# Mutating an antibody Fv against a Pontibacter transcriptional regulator

Target, the regulator or one domain of it: MECPTQPLLWFFTAIRRDPRIGPSHIALYAALYRRWLEQAGTDPVLGYSHELMPAAKLCSSGTYHRVLRELHAYGYVRYVPSYNRLRPSQIFLHPESRGRK

Starting Fv: VH: DVQLQESGPSLVKPSQTLSLTCSVTGDSIKNHAWSWIRKFPGNRLEYMGYVYSFDITFYNPSLKSRISITRDTSKNQYYLDLNSVTTEDTATYYCANGALDYWGQGTLVTVSA VL: DIVLTQSPATLSVTPGNSVSLSCRASQSVYDYLHWYQQKSHESPRLLIKYAYELQSGIPSRFRGRGRGTRFRLSINSVETEDFGMYFCQQRRTVPFTFGGGTKLEIK

The site centred on the target's helix and loop from Arg35 to Tyr48, flanked by Thr5, Gln6, Glu51 and Arg87. All structures and binding changes here were computed, and none was confirmed by measurement.

Numbering is sequential along each chain, not by an antibody scheme. Residues without a heavy-chain or light-chain label belong to the target. Each design was compared with the reference, the best design up to that point.

## 1. Heavy-chain 58

Heavy-chain phenylalanine 58 to leucine changed a CDR-H2 residue with no steady target contact. The variant's predicted grip was looser than before. It had no reliable docked structure, and the contacts did not explain why.

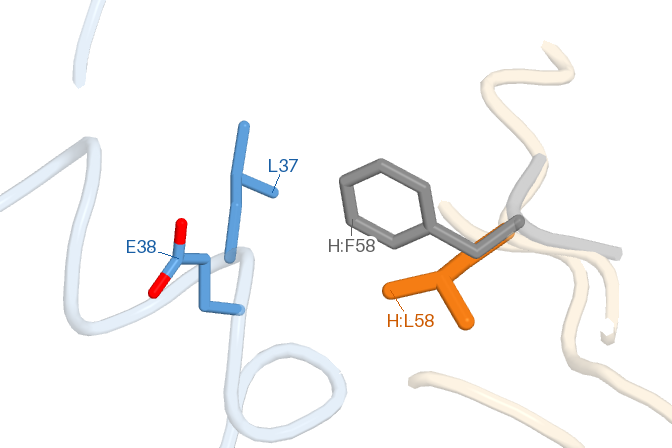
Heavy-chain phenylalanine 58 to leucine, overlaid on the reference pose near Leu37 and Glu38, with the old side chain gray, the new one orange and target residues blue. Dashes in these pictures mark polar contacts in a single prediction; a bond that most other predictions lack is treated as absent in the text.

## 2. Heavy-chain 33

Heavy-chain alanine 33 to valine enlarged a CDR-H1 side chain resting on Ala40. This was predicted to be a better binder and became the reference. The valine reached Gly41 too, probably filling space beside these small loop residues. Thr42 gained hydrogen bonds to light-chain Arg91 and the heavy-chain Gly98 backbone, but lost its packing against heavy-chain Ala99.

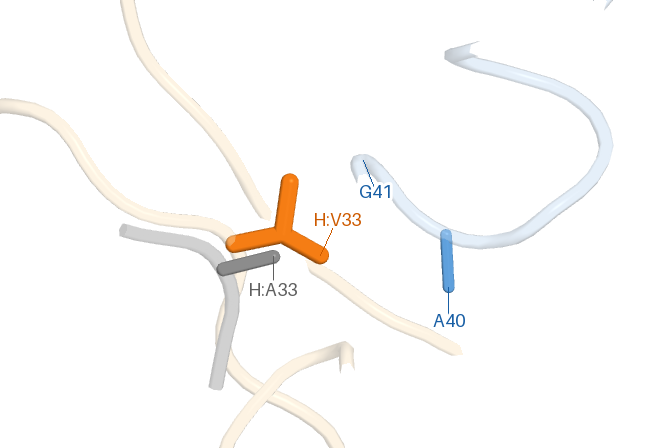
Heavy-chain alanine 33 to valine, with Ala40 and Gly41.

## 3. Light-chain 94

Light-chain valine 94 to leucine lengthened a CDR-L3 residue that grazed Glu38. The variant was predicted to bind better, and the mutation was kept. The leucine lay against Glu38 and hydrogen-bonded to it through its backbone, so the extra reach may have seated the loop. Thr42's backbone partner shifted from heavy-chain Gly98 to heavy-chain Ala99.

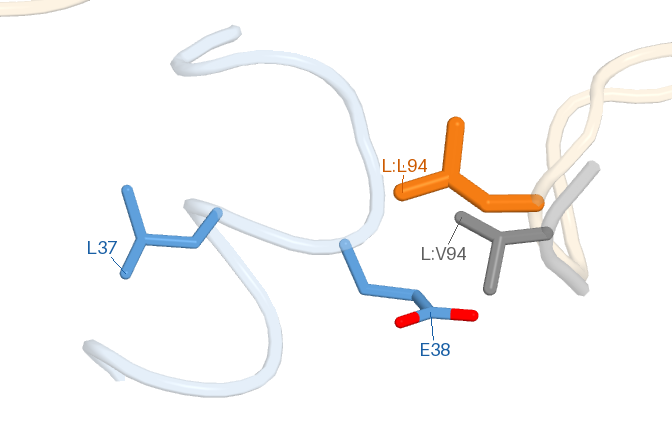
Light-chain valine 94 to leucine, with Leu37 and Glu38.

## 4. Heavy-chain 31

Heavy-chain asparagine 31 to tyrosine replaced a residue that hydrogen-bonded to Thr5 and, through its backbone, to His94. The modelled complex weakened greatly. No dependable pose emerged, and the ring may have been too large for this polar spot.

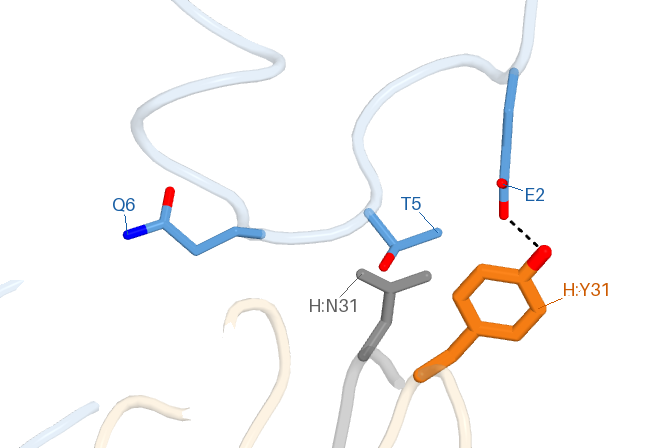
Heavy-chain asparagine 31 to tyrosine, with Glu2, Thr5 and Gln6.

## 5. Heavy-chain 52 and 53, light-chain 52

Heavy-chain tyrosine 52 to tryptophan came with heavy-chain serine 53 to glycine and light-chain tyrosine 52 to phenylalanine. The first tyrosine had lain against Gln6, Trp36 and Leu37, the serine had brushed Gln6, and the second tyrosine had rested on Arg87.

The predicted grip loosened. The tryptophan added Thr5, Pro7 and a hydrogen bond to Tyr33 but left Leu37. The glycine made no steady contact, and the phenylalanine stayed on Arg87. This design alone could not assign the loss to one mutation.

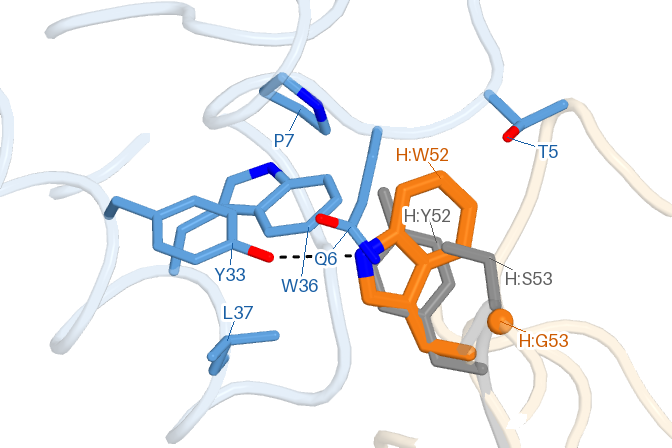
Heavy-chain tyrosine 52 to tryptophan and serine 53 to glycine, with Gln6, Tyr33, Trp36 and Leu37.

## 6. Light-chain 32

Light-chain tyrosine 32 to tryptophan enlarged a CDR-L1 ring that sat against Arg35 and Leu46 and hydrogen-bonded to Arg35. It was predicted to be a much poorer binder. Its placement was uncertain, perhaps because the indole crowded the site and lacked the hydroxyl.

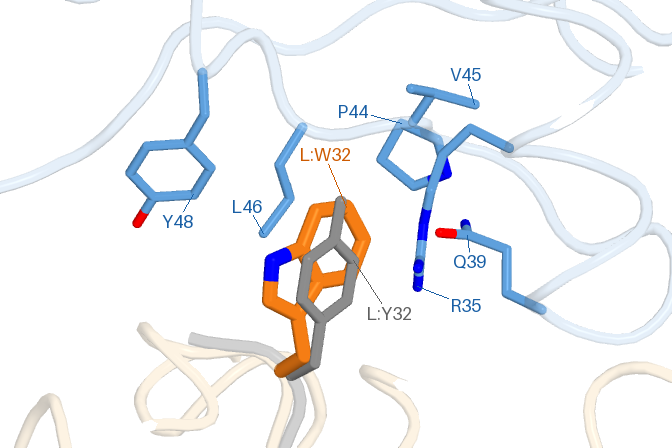
Light-chain tyrosine 32 to tryptophan, overlaid on the reference pose near Arg35 and Leu46.

## 7. Light-chain 32

Light-chain tyrosine 32 to phenylalanine removed only the hydroxyl from that ring between Arg35 and Leu46. Predicted binding was worse. The ring touched Gln39, Leu46 and Tyr48 but left Arg35, and backbone hydrogen bonds from CDR-L3 to Arg35 and Glu38 were lost. The hydroxyl probably anchored the ring.

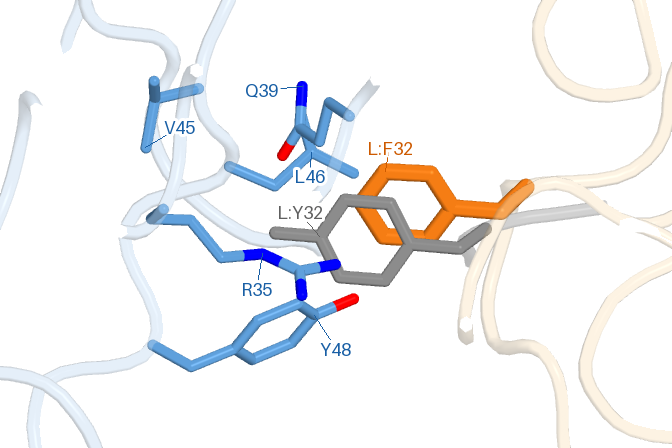
Light-chain tyrosine 32 to phenylalanine, with Arg35, Gln39, Leu46 and Tyr48.

## 8. Heavy-chain 50 and 53, light-chain 92

Heavy-chain tyrosine 50 to aspartate joined heavy-chain serine 53 to aspartate and light-chain arginine 92 to proline. The tyrosine had hydrogen-bonded to the Leu37 backbone and covered Ala40, while the serine had grazed Gln6. The arginine had a salt bridge with Glu51 and a backbone hydrogen bond to Arg35.

The modelled complex weakened sharply, with no reliable pose. Aspartate lacks tyrosine's reach and proline cannot form a salt bridge, but their effects were not separated.

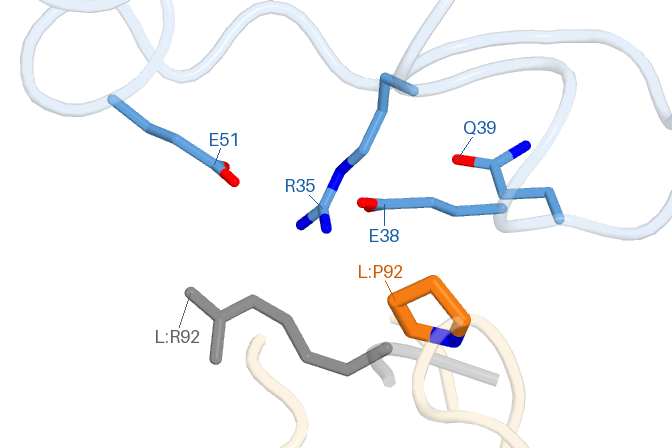
Light-chain arginine 92 to proline, with Arg35 and Glu51.

## 9. Light-chain 93

Light-chain threonine 93 to glutamate put a charge on a residue that only brushed Glu38. The predicted grip was about the same, and the reference stood. The glutamate found no steady partner. CDR-L1 gained contacts with Tyr48 while light-chain Leu94 lost its hydrogen bond to Glu38, and these changes may have cancelled.

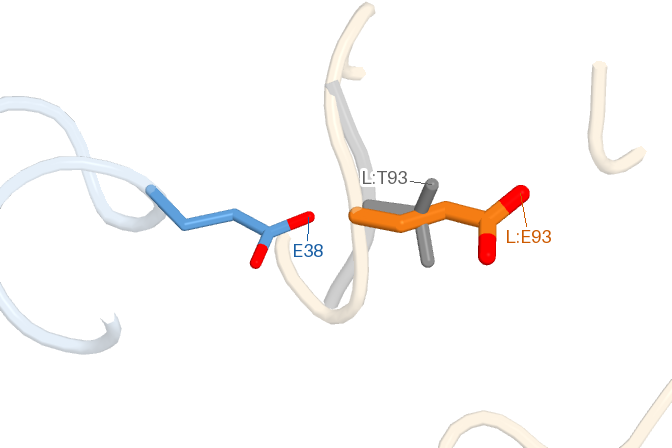
Light-chain threonine 93 to glutamate, with Glu38.

## 10. Heavy-chain 50

Heavy-chain tyrosine 50 to arginine replaced the ring bridging Ala40 and the Leu37 backbone. It was predicted to be a far poorer binder, and could not be placed with confidence. Like the earlier aspartate, arginine may have been a poor fit where a neutral ring combined packing with a hydrogen bond.

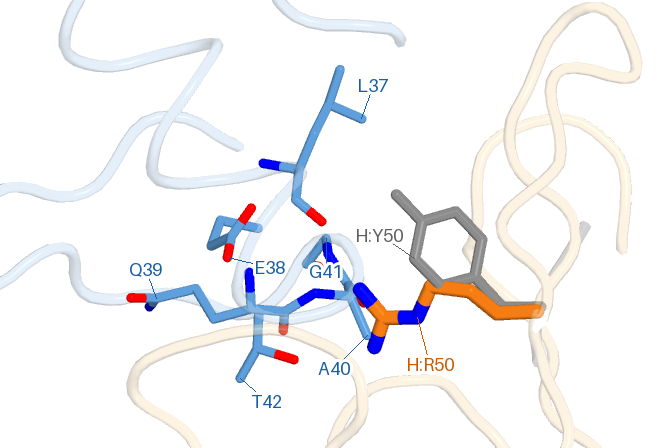
Heavy-chain tyrosine 50 to arginine, overlaid on the reference pose near Leu37 and Ala40.

## 11. Light-chain 91

Light-chain arginine 91 to tyrosine changed a residue that hydrogen-bonded to Thr42, the Gln39 backbone and, through its own backbone, Arg35. Predicted binding was much worse. The tyrosine kept the Arg35 bond and pressed against Gln39, while other binder residues lost hydrogen bonds to Glu38, Thr42 and Pro44. The rigid ring probably displaced its neighbours.

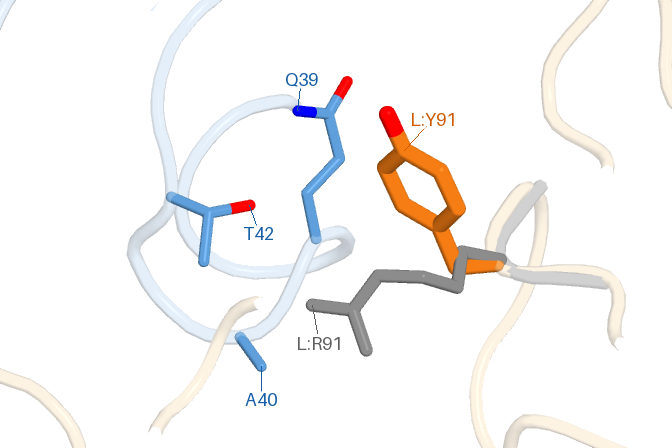
Light-chain arginine 91 to tyrosine, with Gln39, Ala40 and Thr42.

## 12. Heavy-chain 98, light-chain 92 and 93

Heavy-chain glycine 98 to methionine accompanied light-chain arginine 92 to glutamine and threonine 93 to lysine. The glycine had skimmed Ala40 and Thr42, the arginine had engaged Arg35 and Glu51, and the threonine had grazed Glu38.

The modelled complex weakened greatly and had no dependable pose. Crowding by methionine or loss of the Glu51 salt bridge could each have contributed.

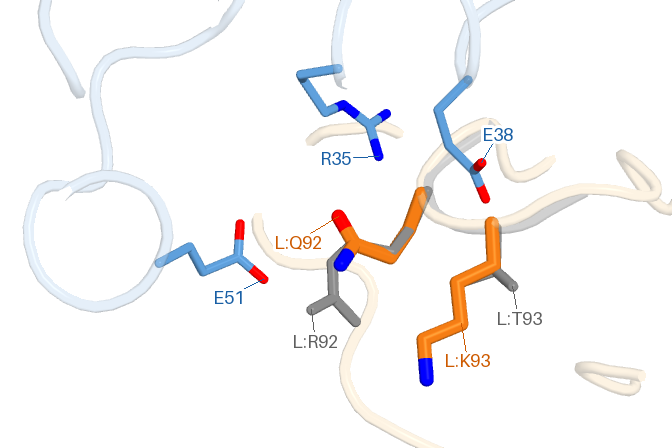
Light-chain arginine 92 to glutamine and threonine 93 to lysine, overlaid on the reference pose near Arg35, Glu38 and Glu51.

## 13. Heavy-chain 99

Heavy-chain alanine 99 to tyrosine enlarged a CDR-H3 residue that touched Thr42 and bonded to it through its backbone. The predicted grip was far looser. The tyrosine reached Asp43 and hydrogen-bonded to its backbone, but the Thr42 bond disappeared, as did light-chain bonds to His50 and Glu38. Its bulk may have shifted the whole Fv.

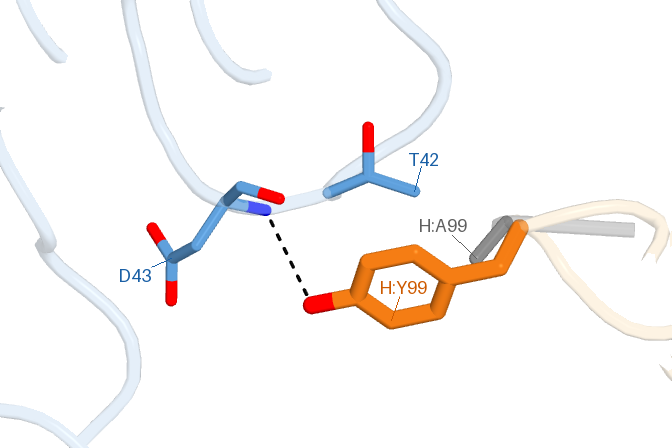
Heavy-chain alanine 99 to tyrosine, with Thr42 and Asp43.

## 14. Light-chain 32, 50 and 96

Light-chain tyrosine 32 to serine, tyrosine 50 to phenylalanine and phenylalanine 96 to glutamine were combined. The first ring had held Arg35 and Leu46. The second had covered Pro44 and Leu46, bonding to the Pro44 backbone, and the third had covered Glu38 to Ala40.

This was predicted to be a much poorer binder. The serine and glutamine made only glancing contact, and the new phenylalanine packed without the hydrogen bond. The combined loss of rings and hydroxyls was the likely cause.

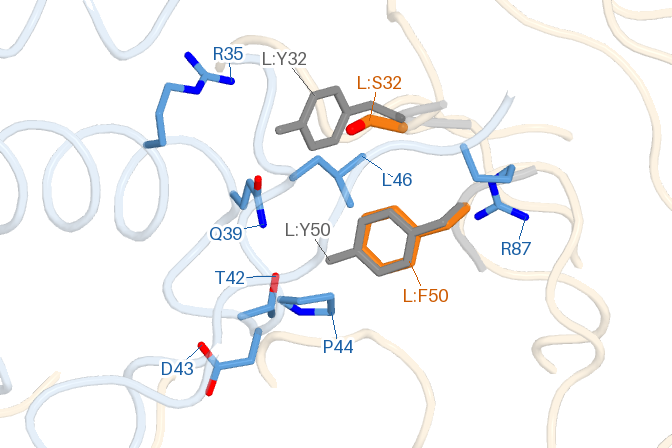
Light-chain tyrosine 50 to phenylalanine and tyrosine 32 to serine, with Arg35, Pro44 and Leu46.

## 15. Light-chain 30, 91 and 96

Light-chain tyrosine 30 to glutamine came with light-chain arginine 91 to tyrosine and phenylalanine 96 to tyrosine. The original tyrosine had lain against Tyr48, His50 and Glu51, hydrogen-bonding to the last two. The arginine had bonded to Arg35, Gln39 and Thr42, and the phenylalanine had covered Glu38 to Ala40.

Predicted binding was far worse. The glutamine retained Tyr48 and Glu51, and light-chain Tyr96 bonded to the Gln39 and Ala40 backbones. Light-chain Tyr91 again pressed on Gln39 and, given design 11, could have accounted for the loss.

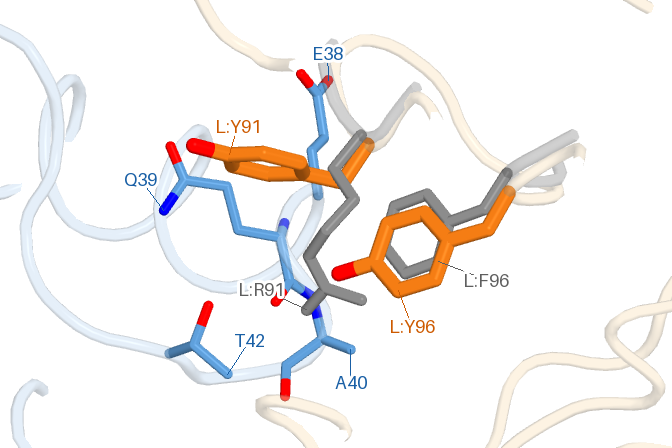
Light-chain phenylalanine 96 to tyrosine and arginine 91 to tyrosine, with Gln39, Ala40 and Thr42.

## 16. Light-chain 52

Light-chain tyrosine 52 to phenylalanine, now alone, altered the ring resting on Arg87. The modelled complex held about as before, and the mutation was not kept. The packing persisted, so the hydroxyl seemed dispensable. This pointed to the heavy-chain mutations as the cause in design 5.

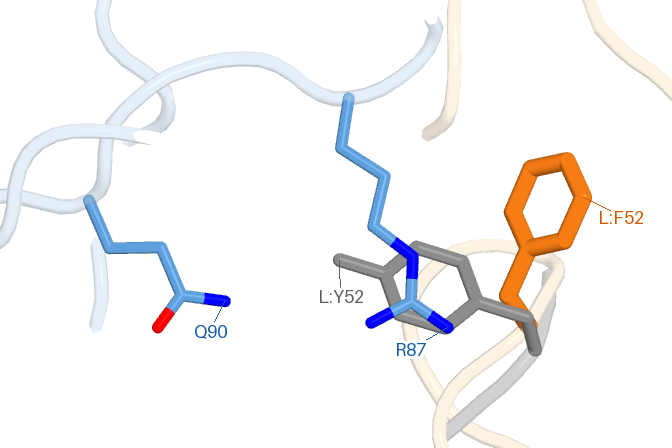
Light-chain tyrosine 52 to phenylalanine, with Arg87 and Gln90.

## 17. Light-chain 30, 31 and 91

Light-chain tyrosine 30 to glutamate, aspartate 31 to leucine and arginine 91 to glycine came together. The tyrosine had engaged Tyr48, His50 and Glu51, the aspartate had hydrogen-bonded to Tyr48, and the arginine to Arg35, Gln39 and Thr42.

The predicted grip tightened, and this design became the reference. The glutamate kept Tyr48 and His50 despite its like charge near Glu51. The leucine reached Pro88 and bonded to Tyr48 through its backbone, while the glycine retained only the Arg35 backbone bond. Light-chain Tyr32 also settled against Tyr48. New nonpolar packing or reduced crowding may have helped, but no mutation was isolated.

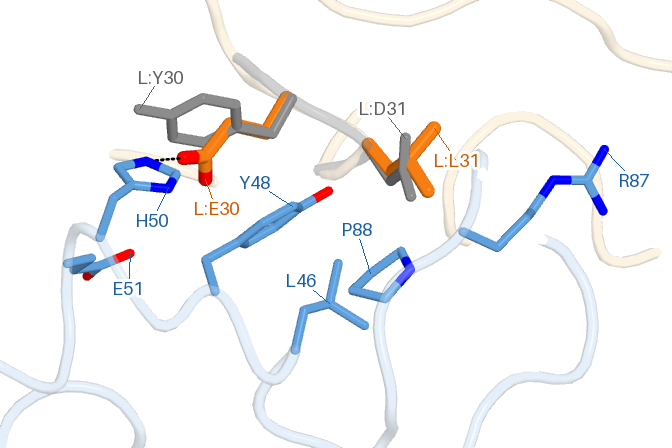
Light-chain tyrosine 30 to glutamate and aspartate 31 to leucine, with Tyr48, His50, Glu51 and Pro88.

## 18. Heavy-chain 53

Heavy-chain serine 53 to glutamine lengthened the residue grazing Gln6. It was predicted to be on par with the reference and was not kept. The glutamine lay against Gln6 and hydrogen-bonded to Thr5, a gain perhaps offset by light-chain Tyr32 losing its bond to Gln39.

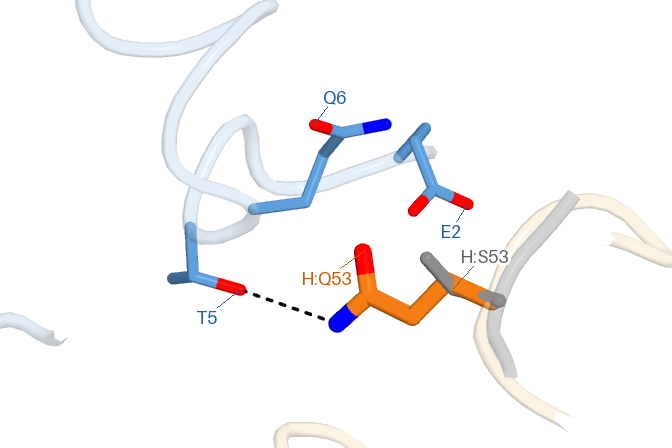
Heavy-chain serine 53 to glutamine, with Thr5 and Gln6.

## The final design and what the target favored

Design 17 was the best overall, with a confidently modelled interface and far better predicted binding than the start. It carried heavy-chain Val33 and light-chain Glu30, Leu31, Gly91 and Leu94.

Final Fv: VH: DVQLQESGPSLVKPSQTLSLTCSVTGDSIKNHVWSWIRKFPGNRLEYMGYVYSFDITFYNPSLKSRISITRDTSKNQYYLDLNSVTTEDTATYYCANGALDYWGQGTLVTVSA VL: DIVLTQSPATLSVTPGNSVSLSCRASQSVELYLHWYQQKSHESPRLLIKYAYELQSGIPSRFRGRGRGTRFRLSINSVETEDFGMYFCQQGRTLPFTFGGGTKLEIK

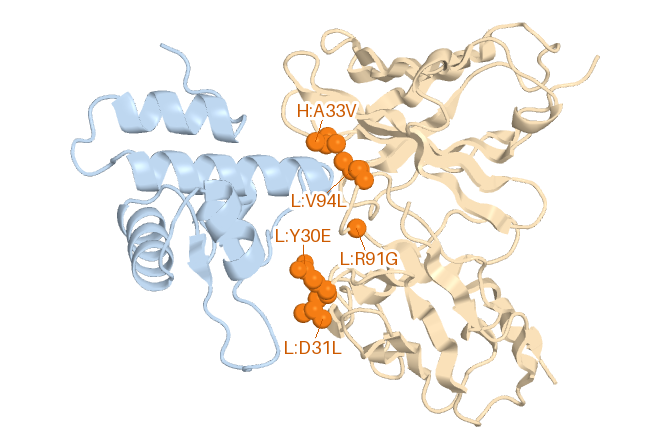
The final complex, with the target pale blue, the binder pale orange and side chains changed from the start as orange spheres.

The predictions favored tyrosines at light-chain 32, against Arg35 and Leu46, and at heavy-chain 50, against Leu37 and Ala40. Both supplied a ring and a hydrogen-bonding hydroxyl. They also favored asparagine at heavy-chain 31 beside Thr5, and modest aliphatic growth: valine at heavy-chain 33 by Ala40 and leucine at light-chain 94 by Glu38.

Light-chain Glu30, Leu31 and Gly91 were favored as a set. Heavy-chain Tyr52 and light-chain Tyr50, Arg92 and Phe96 appeared worth keeping, though they were changed only in combinations. Heavy-chain 53 and light-chain 52 and 93 each tolerated a single substitution.

The predictions argued against bulky rings at heavy-chain 31 and 99 and light-chain 91, against charge at heavy-chain 50, and against replacing heavy-chain Phe58 with leucine. New contacts were generally not favored when they cost the hydrogen bonds along Arg35 to Pro44.